# Substitutions in a minibinder against a GNAT acetyltransferase

The target is an acetyltransferase (GNAT) domain-containing protein from Pseudomonadota.

Target sequence: MFEITEFVQPAELRERLLQERAELAKQTTCTHQFAAYENLAEVGYLSFDDRSDIKTGVLYEVFVLLQFRHRGAGSKLVTFAEDFARSIGCTRVRLTVNAFDLSVGHNWLESWYAKRGYLIAQDGSQEYEKYLQAVEQAARESGAPEAE

Starting binder sequence: MVTKEEAKEILKALGELDEIEDLREAYILLGAWLKENGFEYIAKDFNKTKEELKNEENFDEAMDRIFDLIIYLKGVI

Structure prediction before any mutation:
């Protein structure tokens, strides 16, 4: 069973590499950190900054342990970040340079993120962003009410 | 587990192969490069053929593996 759970202290994690990612992260009052699990095994890590004051979730880092690189964990973590952003009132997700580093391959990362709806922002930054569909599309045919 | 030096080496190769417009061809060359440079334990996860990559689901799965590899390597350095 694949689960993603928020944590506060790096010491809550067991895998050394994941603890190191969490310890290196610059935490602010806006920072949320999550770990991904497959059953009891720690698989990966997500760092997210809450800028819901401007309706923006900031995906700062996604990290997956080497032995789990064939499980689609990166995709699941990105999807989770989008769902979390919706849940706190964001209308878009923006990737930092750390999350989308063109030096490692523009075509590799751009193609991957573009398939998921990320496009370069029109504000002169070098950052990519995705405008989120309202909960209505995620719950289409179910009639779930849209948050005010 | 790769070292920081190995991670930088693989990321450099990824960046060089990114100059190839056809990502299916770039994927094939990455697999070969990994084998040739002592990373066969990684290369075994990048063994789809060019013909298999014509199938959209196979291509998507291959790109997911590239993404997961890239984000792992980025975190190591």
């Amino acid at each position: 069973m694949f689960e993603i759970t928020e944590f506060v202290q790096p010491a809550e994690l067991r895998e050394r590499l994941l603890q190191e990612r969490a310890e290196l992260a610059k935490q602010t009052t806006c920072t949320h950190q999550f770990a991904a699990y497959e059953n009891l095994a720690e698989v990966g890590y997500l760092s997210f900054d809450d800028r819901s004051d401007i309706k923006t979730g900031v995906l700062y880092e996604v990290f997956v342990l080497l032995q789990f690189r064939h499980r689609g964990a990166g995709s699941k973590l990105v999807t989770f970040a989008e769902d979390f952003a919706r849940s706190i009132g964001c209308t878009r997700v923006r990737l930092t340079v750390n999350a989308f580093d063109l030096s490692v391959g523009h075509n590799w990362l751009e193609s991957w993120y573009a398939k998921r709806g990320y496009l370069i922002a029109q504000d002169g930054s070098q950052e990519y962003e995705k405008y989120l569909q309202a909960v209505e599309q995620a719950a289409r045919e179910s009639g779930a009410p849209e948050a005010e | 587990m790769v070292t920081k030096e190995e991670a930088k080496e693989i990321l450099k190769a990824l960046g060089e192969l990114d100059e190839i417009e056809d990502l299916r061809e770039a994927y094939i060359l990455l697999g070969a490069w990994l084998k040739e440079n002592g990373f066969e334990y990684i290369a075994k996860d990048f063994n789809k053929t060019k013909e298999e990559l014509k199938n959209e689901e196979n291509f998507d799965e291959a790109m997911d593996r590239i993404f997961d590899l890239i984000i792992y390597l980025k975190g190591v350095i």

All structures and binding outcomes here are computational predictions, not measurements.

## Step 1: D64N + F67G

Does D64N + F67G improve predicted binding over the starting design, or is it a liability?

It is a severe liability, and the variant cannot be placed reliably on the target. In the binder's fifth helix, Asp64 hydrogen-bonds to target Trp112 and forms a salt bridge with Arg116, while Phe67 rests against target Gly74, Leu109, Trp112 and Tyr113. Asparagine removes the charge and glycine removes the ring, so either could be responsible. The starting design remains the reference, the best design so far, on which each step builds.

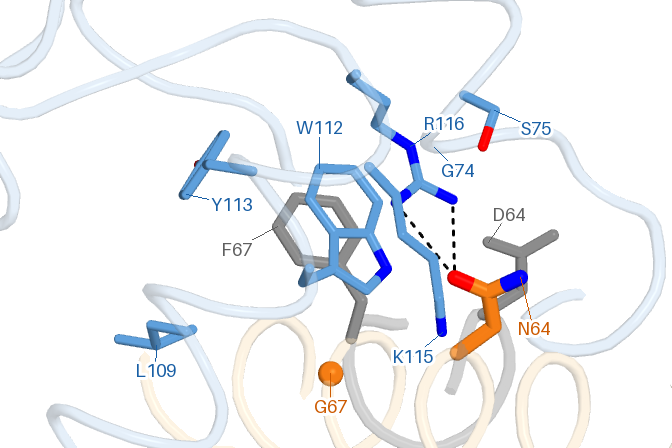
D64N + F67G near target Leu109, Trp112, Tyr113 and Arg116, with old side chains gray, new ones orange and target residues blue. The close-ups each come from a single predicted structure, whose polar contacts are dashed; the text goes by what most predictions agree on, which may be fewer bonds.

## Step 2: Y72F

Assess whether Y72F damages predicted binding to the target.

It doesn't; predicted binding is stable. Phenylalanine in the fifth helix covers the same largely nonpolar target stretch as tyrosine: Phe63, Val64, Leu65 and Leu66. The hydroxyl therefore seems dispensable. With no gain, the reference keeps Tyr72.

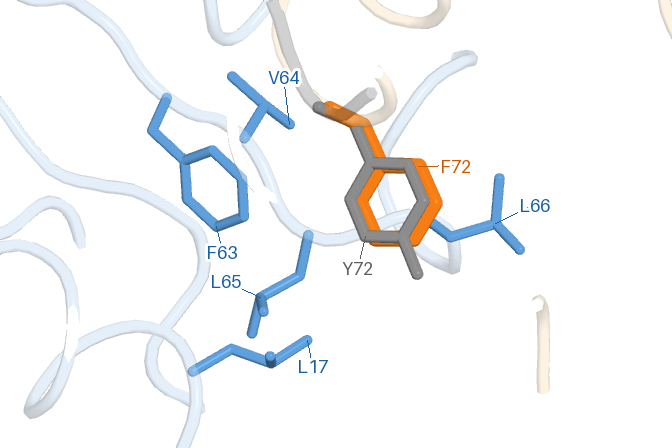
Y72F beside target Phe63, Val64, Leu65 and Leu66.

## Step 3: E21T + I42E

What consequence does E21T + I42E have for predicted binding?

It becomes much weaker, and the pair is dropped. Binder Glu21, in a loop, only grazes target Asn107, and threonine makes no lasting contact. Ile42, in the third helix, brushes target Arg69, with which Glu42 forms a backbone hydrogen bond. Binder Lys74 also leaves target Asp101, but these small changes do not explain so large a loss.

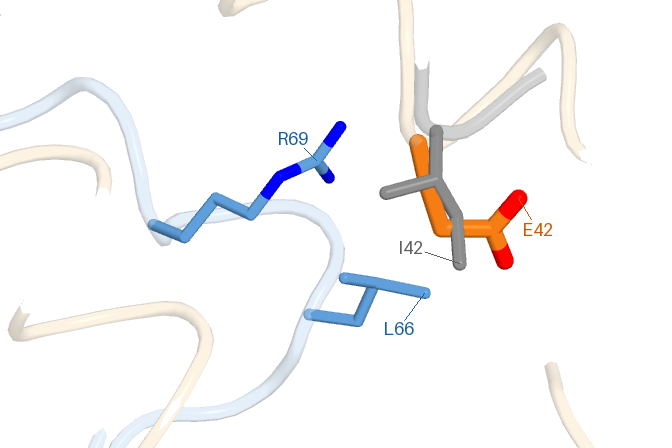
I42E near target Leu66 and Arg69.

## Step 4: D45W + Y72E

Is the D45W + Y72E variant predicted to strengthen or weaken binding?

It is predicted to weaken it, so the reference stands. Tryptophan at position 45, in the third helix, lies against target Phe68 and Arg69 but cannot make aspartate's salt bridge to Arg69. Binder Glu72 abandons the target's Phe63 to Leu66 stretch for Gln67. Losing a charge pair and losing nonpolar cover are both plausible causes.

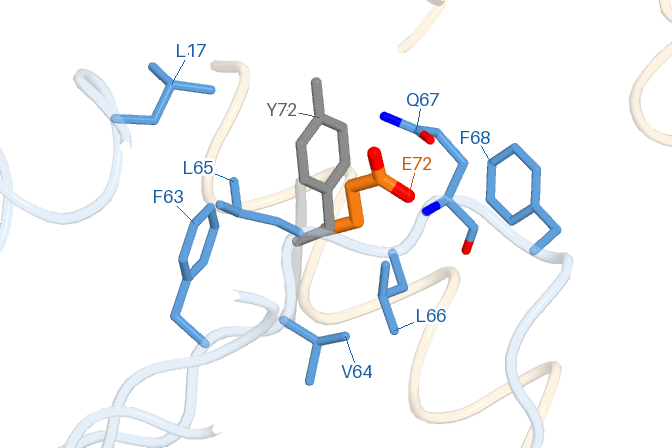
Y72E near target Phe63, Val64, Leu66 and Gln67.

## Step 5: D68E + Y72R

Does D68E + Y72R improve predicted binding, or is it a liability?

It is a major liability, leaving no trustworthy bound arrangement, and is discarded. Binder Asp68, in the fifth helix, touches target Arg69 and hydrogen-bonds to the backbone of Gly74. Glutamate keeps the charge but may be too long for that bond. Arginine meanwhile puts a charge where binder Tyr72 meets nonpolar side chains. The effects cannot be separated.

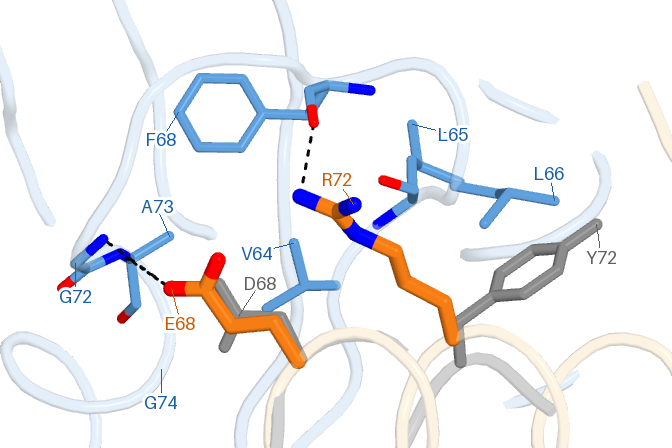
D68E + Y72R near target Val64, Leu66, Ala73 and Gly74.

## Step 6: L14V + D64S

Assess whether L14V + D64S damages predicted binding.

It does; predicted binding suffers greatly, and the reference is unchanged. Leu14, in the binder's first helix, packs against target Trp108, which the shorter valine hardly reaches. Binder Ser64 hydrogen-bonds to target Trp112 and Arg116, but the salt bridge is gone. As in step 1, a neutral residue at position 64 accompanies a large loss, though again with a second substitution.

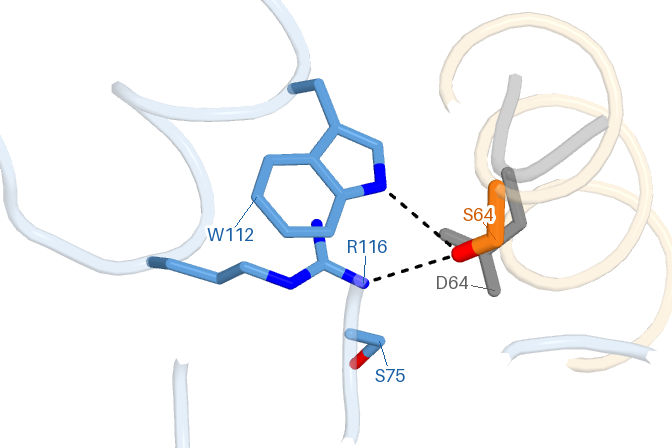
D64S beside target Trp112 and Arg116.

## Step 7: D45F + D68V

What consequence does D45F + D68V have for predicted binding?

It becomes weaker, and neither substitution is kept. Binder Phe45 gives up the salt bridge to target Arg69 and finds no steady partner. Binder Val68 meets target Val64 and Leu66 but cannot reproduce aspartate's hydrogen bond to Gly74. The binder shifts on the target, suggesting that one or both aspartates help position it.

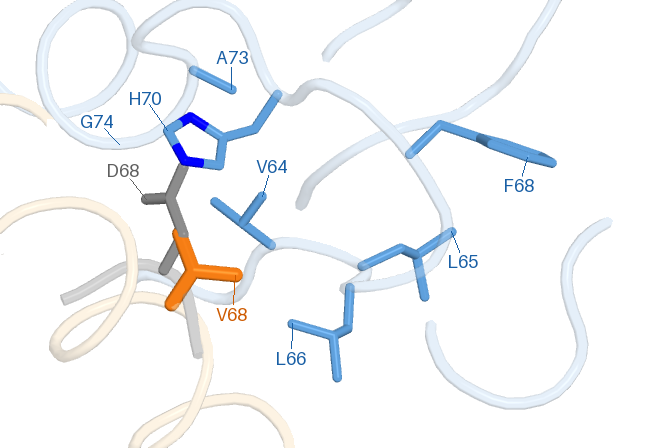
D68V near target Val64, Leu66 and Gly74.

## Step 8: L69I

Is the L69I variant predicted to strengthen or weaken binding?

It is predicted to strengthen it, and becomes the reference. Leucine in the fifth helix only skims target Leu66 and Arg69, whereas isoleucine settles against Arg69. Its branch close to the backbone may fit the arginine better. Binder Tyr41 also gains contact with target Leu66, and hydrogen bonds rearrange around target Gly105 to Trp108, so the benefit may be partly indirect.

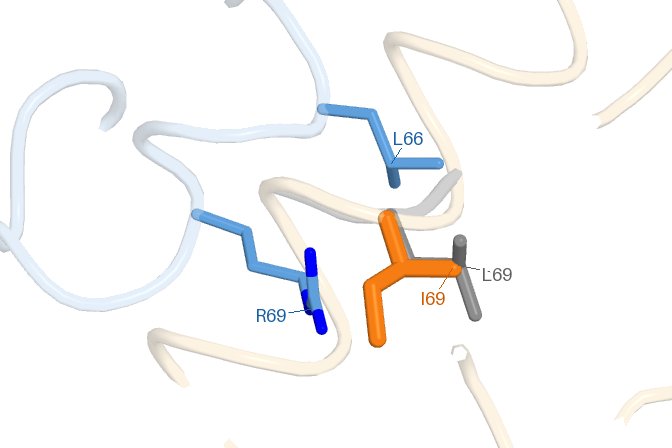
L69I beside target Leu66 and Arg69.

## Step 9: L23I + F67M

Does L23I + F67M improve predicted binding, or is it a liability?

It is a serious liability and is set aside. Isoleucine at position 23, in the second helix, keeps leucine's contacts with target Asn107 and Trp108. Binder Met67 still meets target Leu109, Trp112 and Tyr113 but loses Gly74. A flexible chain may fill this aromatic-lined site less well than a flat ring, although L23I could contribute too.

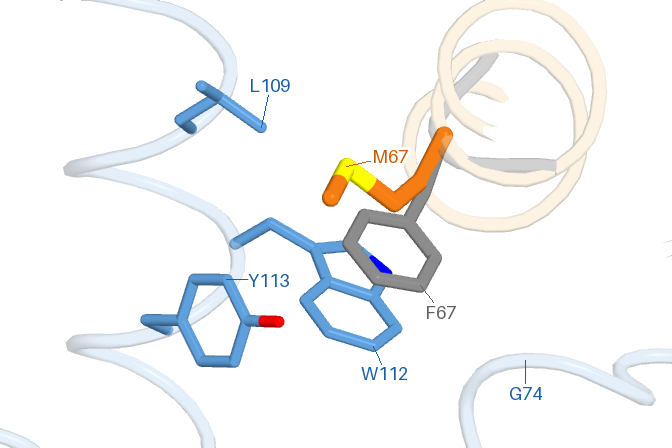
F67M among target Gly74, Leu109, Trp112 and Tyr113.

## Step 10: L11K + Y41D

Assess whether L11K + Y41D damages predicted binding.

It doesn't; predicted binding holds about level, and the reference stays. Lys11, in the first helix, keeps leucine's contact with target Val104, reaches Phe100 and pairs with Asp101. Asp41, in the third helix, adds a salt bridge to target Arg69 but loses tyrosine's contact with Leu66. Binder Lys74 also loses hydrogen bonds to the target backbone. The gains and losses may cancel, and exposed salt bridges often add little in water.

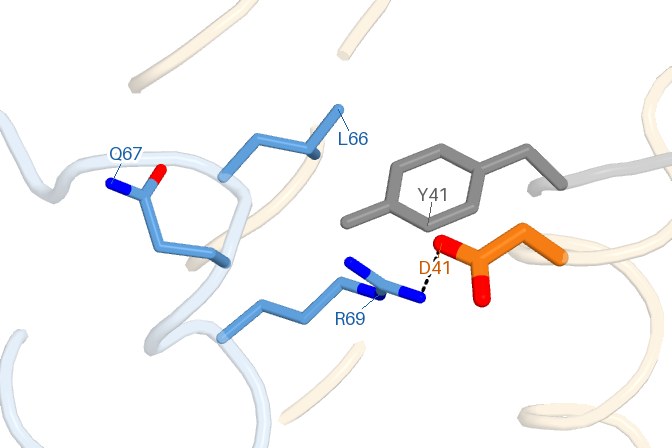
Y41D near target Leu66, Gln67 and Arg69.

## Step 11: L14G + D68L

What consequence does L14G + D68L have for predicted binding?

It becomes far weaker, with no dependable placement of the binder, so the pair is dropped. Glycine removes the binder side chain that meets target Trp108 and may loosen the first helix. Leucine cannot replace binder Asp68's hydrogen bond to target Gly74. Both positions also feature in earlier losses, but never alone.

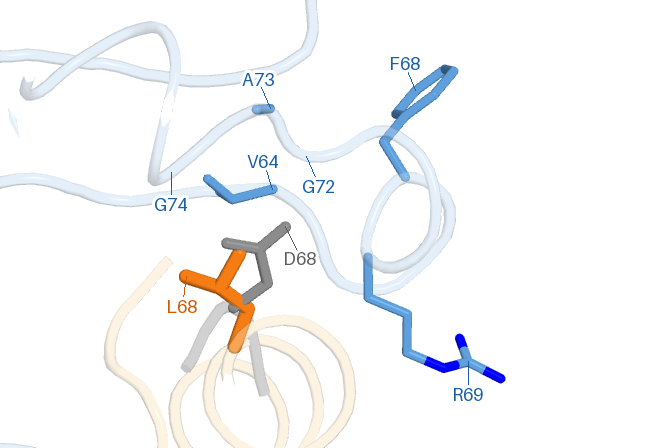
D68L, with the variant overlaid on the reference's pose, near target Val64, Arg69 and Gly74.

## Step 12: D18G + I71M

Is the D18G + I71M variant predicted to strengthen or weaken binding?

It is predicted to strengthen it, and both substitutions enter the reference. Glycine at position 18, in the first helix, gives up aspartate's hydrogen bonds and packing with target Gly105 and His106, keeping a backbone bond to Asn107. In the fifth helix, Ile71 touches target Val62, Phe63 and Val64, while methionine touches only Val62.

These thinner contacts do not explain the gain. The binder may seat better overall, since its Leu14 regains a backbone hydrogen bond to target Trp108 and its Phe67 reaches target Val78. Neither substitution can be credited alone.

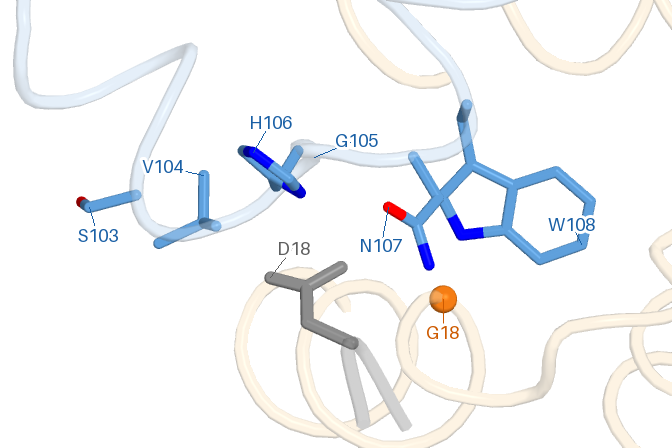
D18G beside target Gly105, His106, Asn107 and Trp108.

## Step 13: Y72M

Does Y72M improve predicted binding, or is it a liability?

It is a liability, so binder Tyr72 stays. Methionine retains target Val64 and Leu66 but loses Phe63. Since phenylalanine is tolerated in step 2, this position seems to need an aromatic ring's breadth as well as nonpolar character. The losses with glutamate and arginine fit that reading.

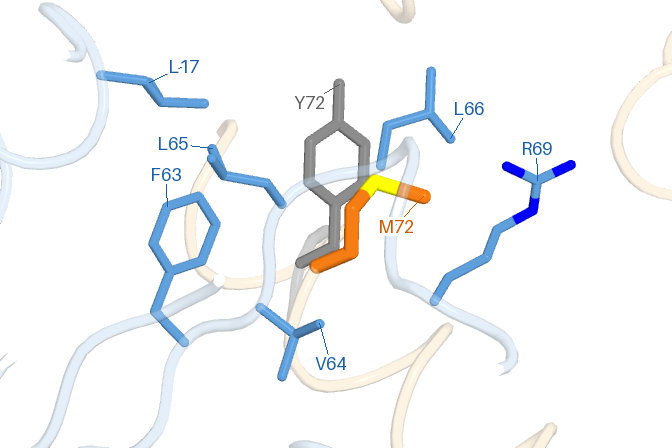
Y72M beside target Phe63, Val64 and Leu66.

## Step 14: K44A + M71F

Assess whether K44A + M71F damages predicted binding.

It doesn't; predicted binding is about the same, and the reference is retained. Alanine in the third helix removes a positive charge near target Arg69. Binder Phe71 extends beyond target Val62 to Val64, Gly74 and Trp112, but binder Phe67 loses target Gly74, Val78 and Tyr113. The neighboring rings may compete for one surface.

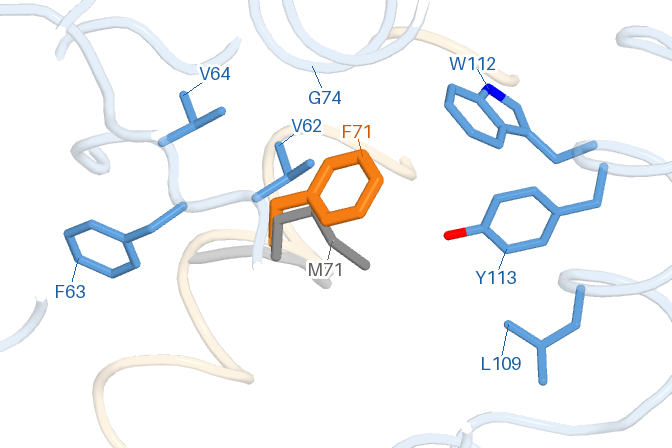
M71F near target Val62, Val64, Gly74 and Trp112.

## Step 15: I77F

What consequence does I77F have for predicted binding?

Essentially none, and it is not carried forward. Isoleucine and phenylalanine at the binder's last position both lie against target Phe100. A chain end is often mobile, which may limit what an added ring can offer.

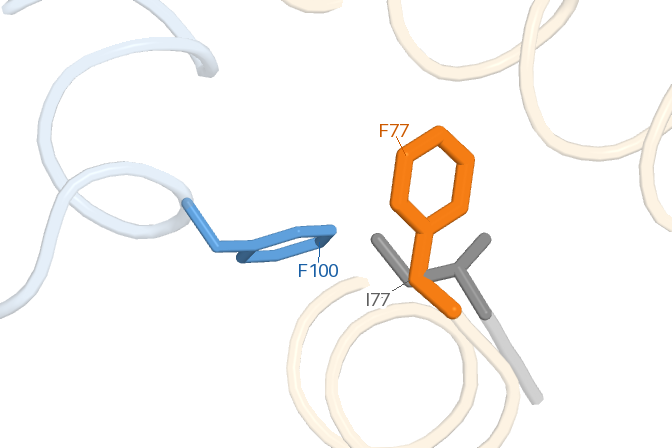
I77F beside target Phe100.

## Step 16: M1S + I20L

Is the M1S + I20L variant predicted to strengthen or weaken binding?

It is predicted to strengthen it, and becomes the reference. Both binder positions lie in loops. Residue 1 has no persistent target contact before or after, and residue 20 only brushes target Asn107 in either form. Elsewhere, binder Arg65 gains contact with target Arg69, and binder Met71 with target Leu109. The benefit is presumably indirect, as the substituted residues' own contacts do not account for it.

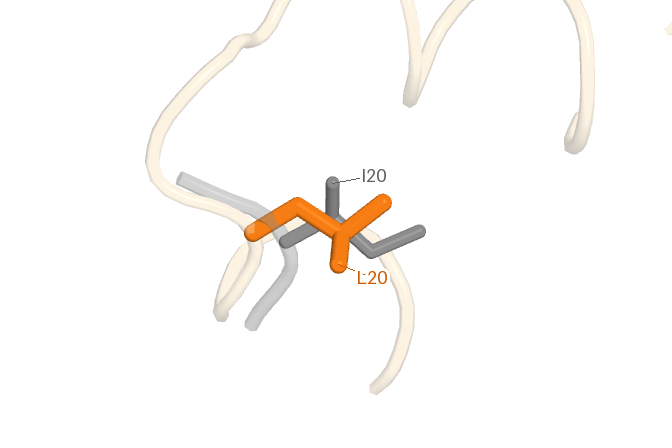
I20L, with no target residue close enough to be drawn.

## Step 17: M71D

Does M71D improve predicted binding, or is it a liability?

It is a severe liability, yielding no credible docked structure, and binder Met71 is kept. Methionine sits against target Val62 and Leu109, where aspartate would probably have to bury an unpaired charge. Isoleucine, methionine and phenylalanine are all accommodated, so the requirement appears to be nonpolar character more than exact shape.

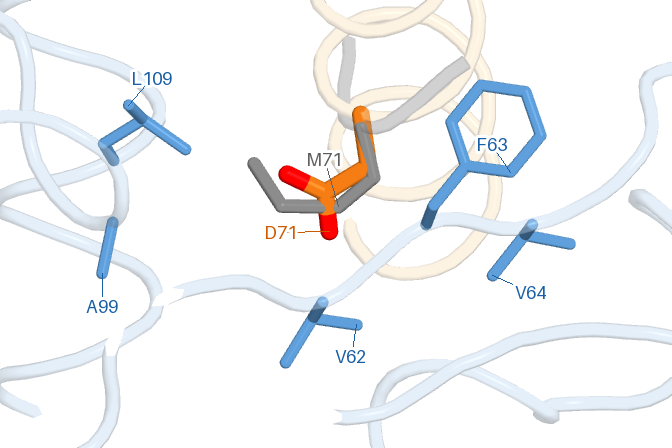
M71D, with the variant overlaid on the reference's pose, near target Val62, Val64 and Leu109.

## Step 18: F67M + I70T

Assess whether F67M + I70T damages predicted binding.

It does; predicted binding suffers, and the reference stands. Binder Met67 keeps target Leu109 and Trp112 but loses Gly74 and Tyr113. One helical turn away, the smaller, more polar Thr70 trades isoleucine's contacts with target Trp108 and Leu109 for Val104. Both substitutions thin the nonpolar packing, which probably explains the loss.

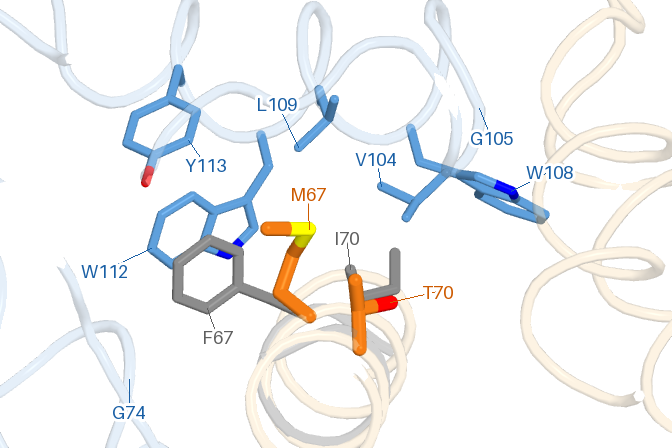
F67M + I70T near target Trp108, Leu109, Trp112 and Tyr113.

## What this target wants from a binder

The best design comes from step 16 and carries M1S + D18G + I20L + L69I + I71M. Its interface is modelled with confidence, and it is predicted to bind far better than the starting design.

Final binder sequence: SVTKEEAKEILKALGELGELEDLREAYILLGAWLKENGFEYIAKDFNKTKEELKNEENFDEAMDRIFDIIMYLKGVI

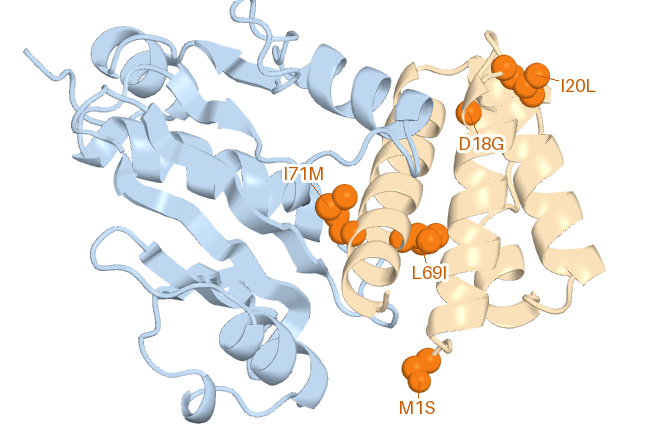
The final complex, with the target pale blue, the binder pale orange and side chains that differ from the start as orange spheres.

The predictions favor a nonpolar face on the binder's fifth helix. The clearest evidence supports an aromatic ring at position 72 against target Phe63 to Leu66, a nonpolar side chain at 71 against Val62 and Leu109, and isoleucine over leucine at 69 beside Arg69. Paired substitutions also suggest keeping binder Phe67 against target Trp112 and Tyr113, and binder Leu14 and Ile70 against target Trp108.

Around this core, the predictions favor binder Asp45 paired with target Arg69, Asp64 paired with target Arg116, and Asp68 bonded to the target backbone at Ala73 and Gly74, although none is tested alone. They disfavor a negative charge at 71, loss of the ring at 67 or 72, and smaller residues at 14 or 70. Extra salt bridges at 11 and 41, or a ring at 77, bring no predicted gain.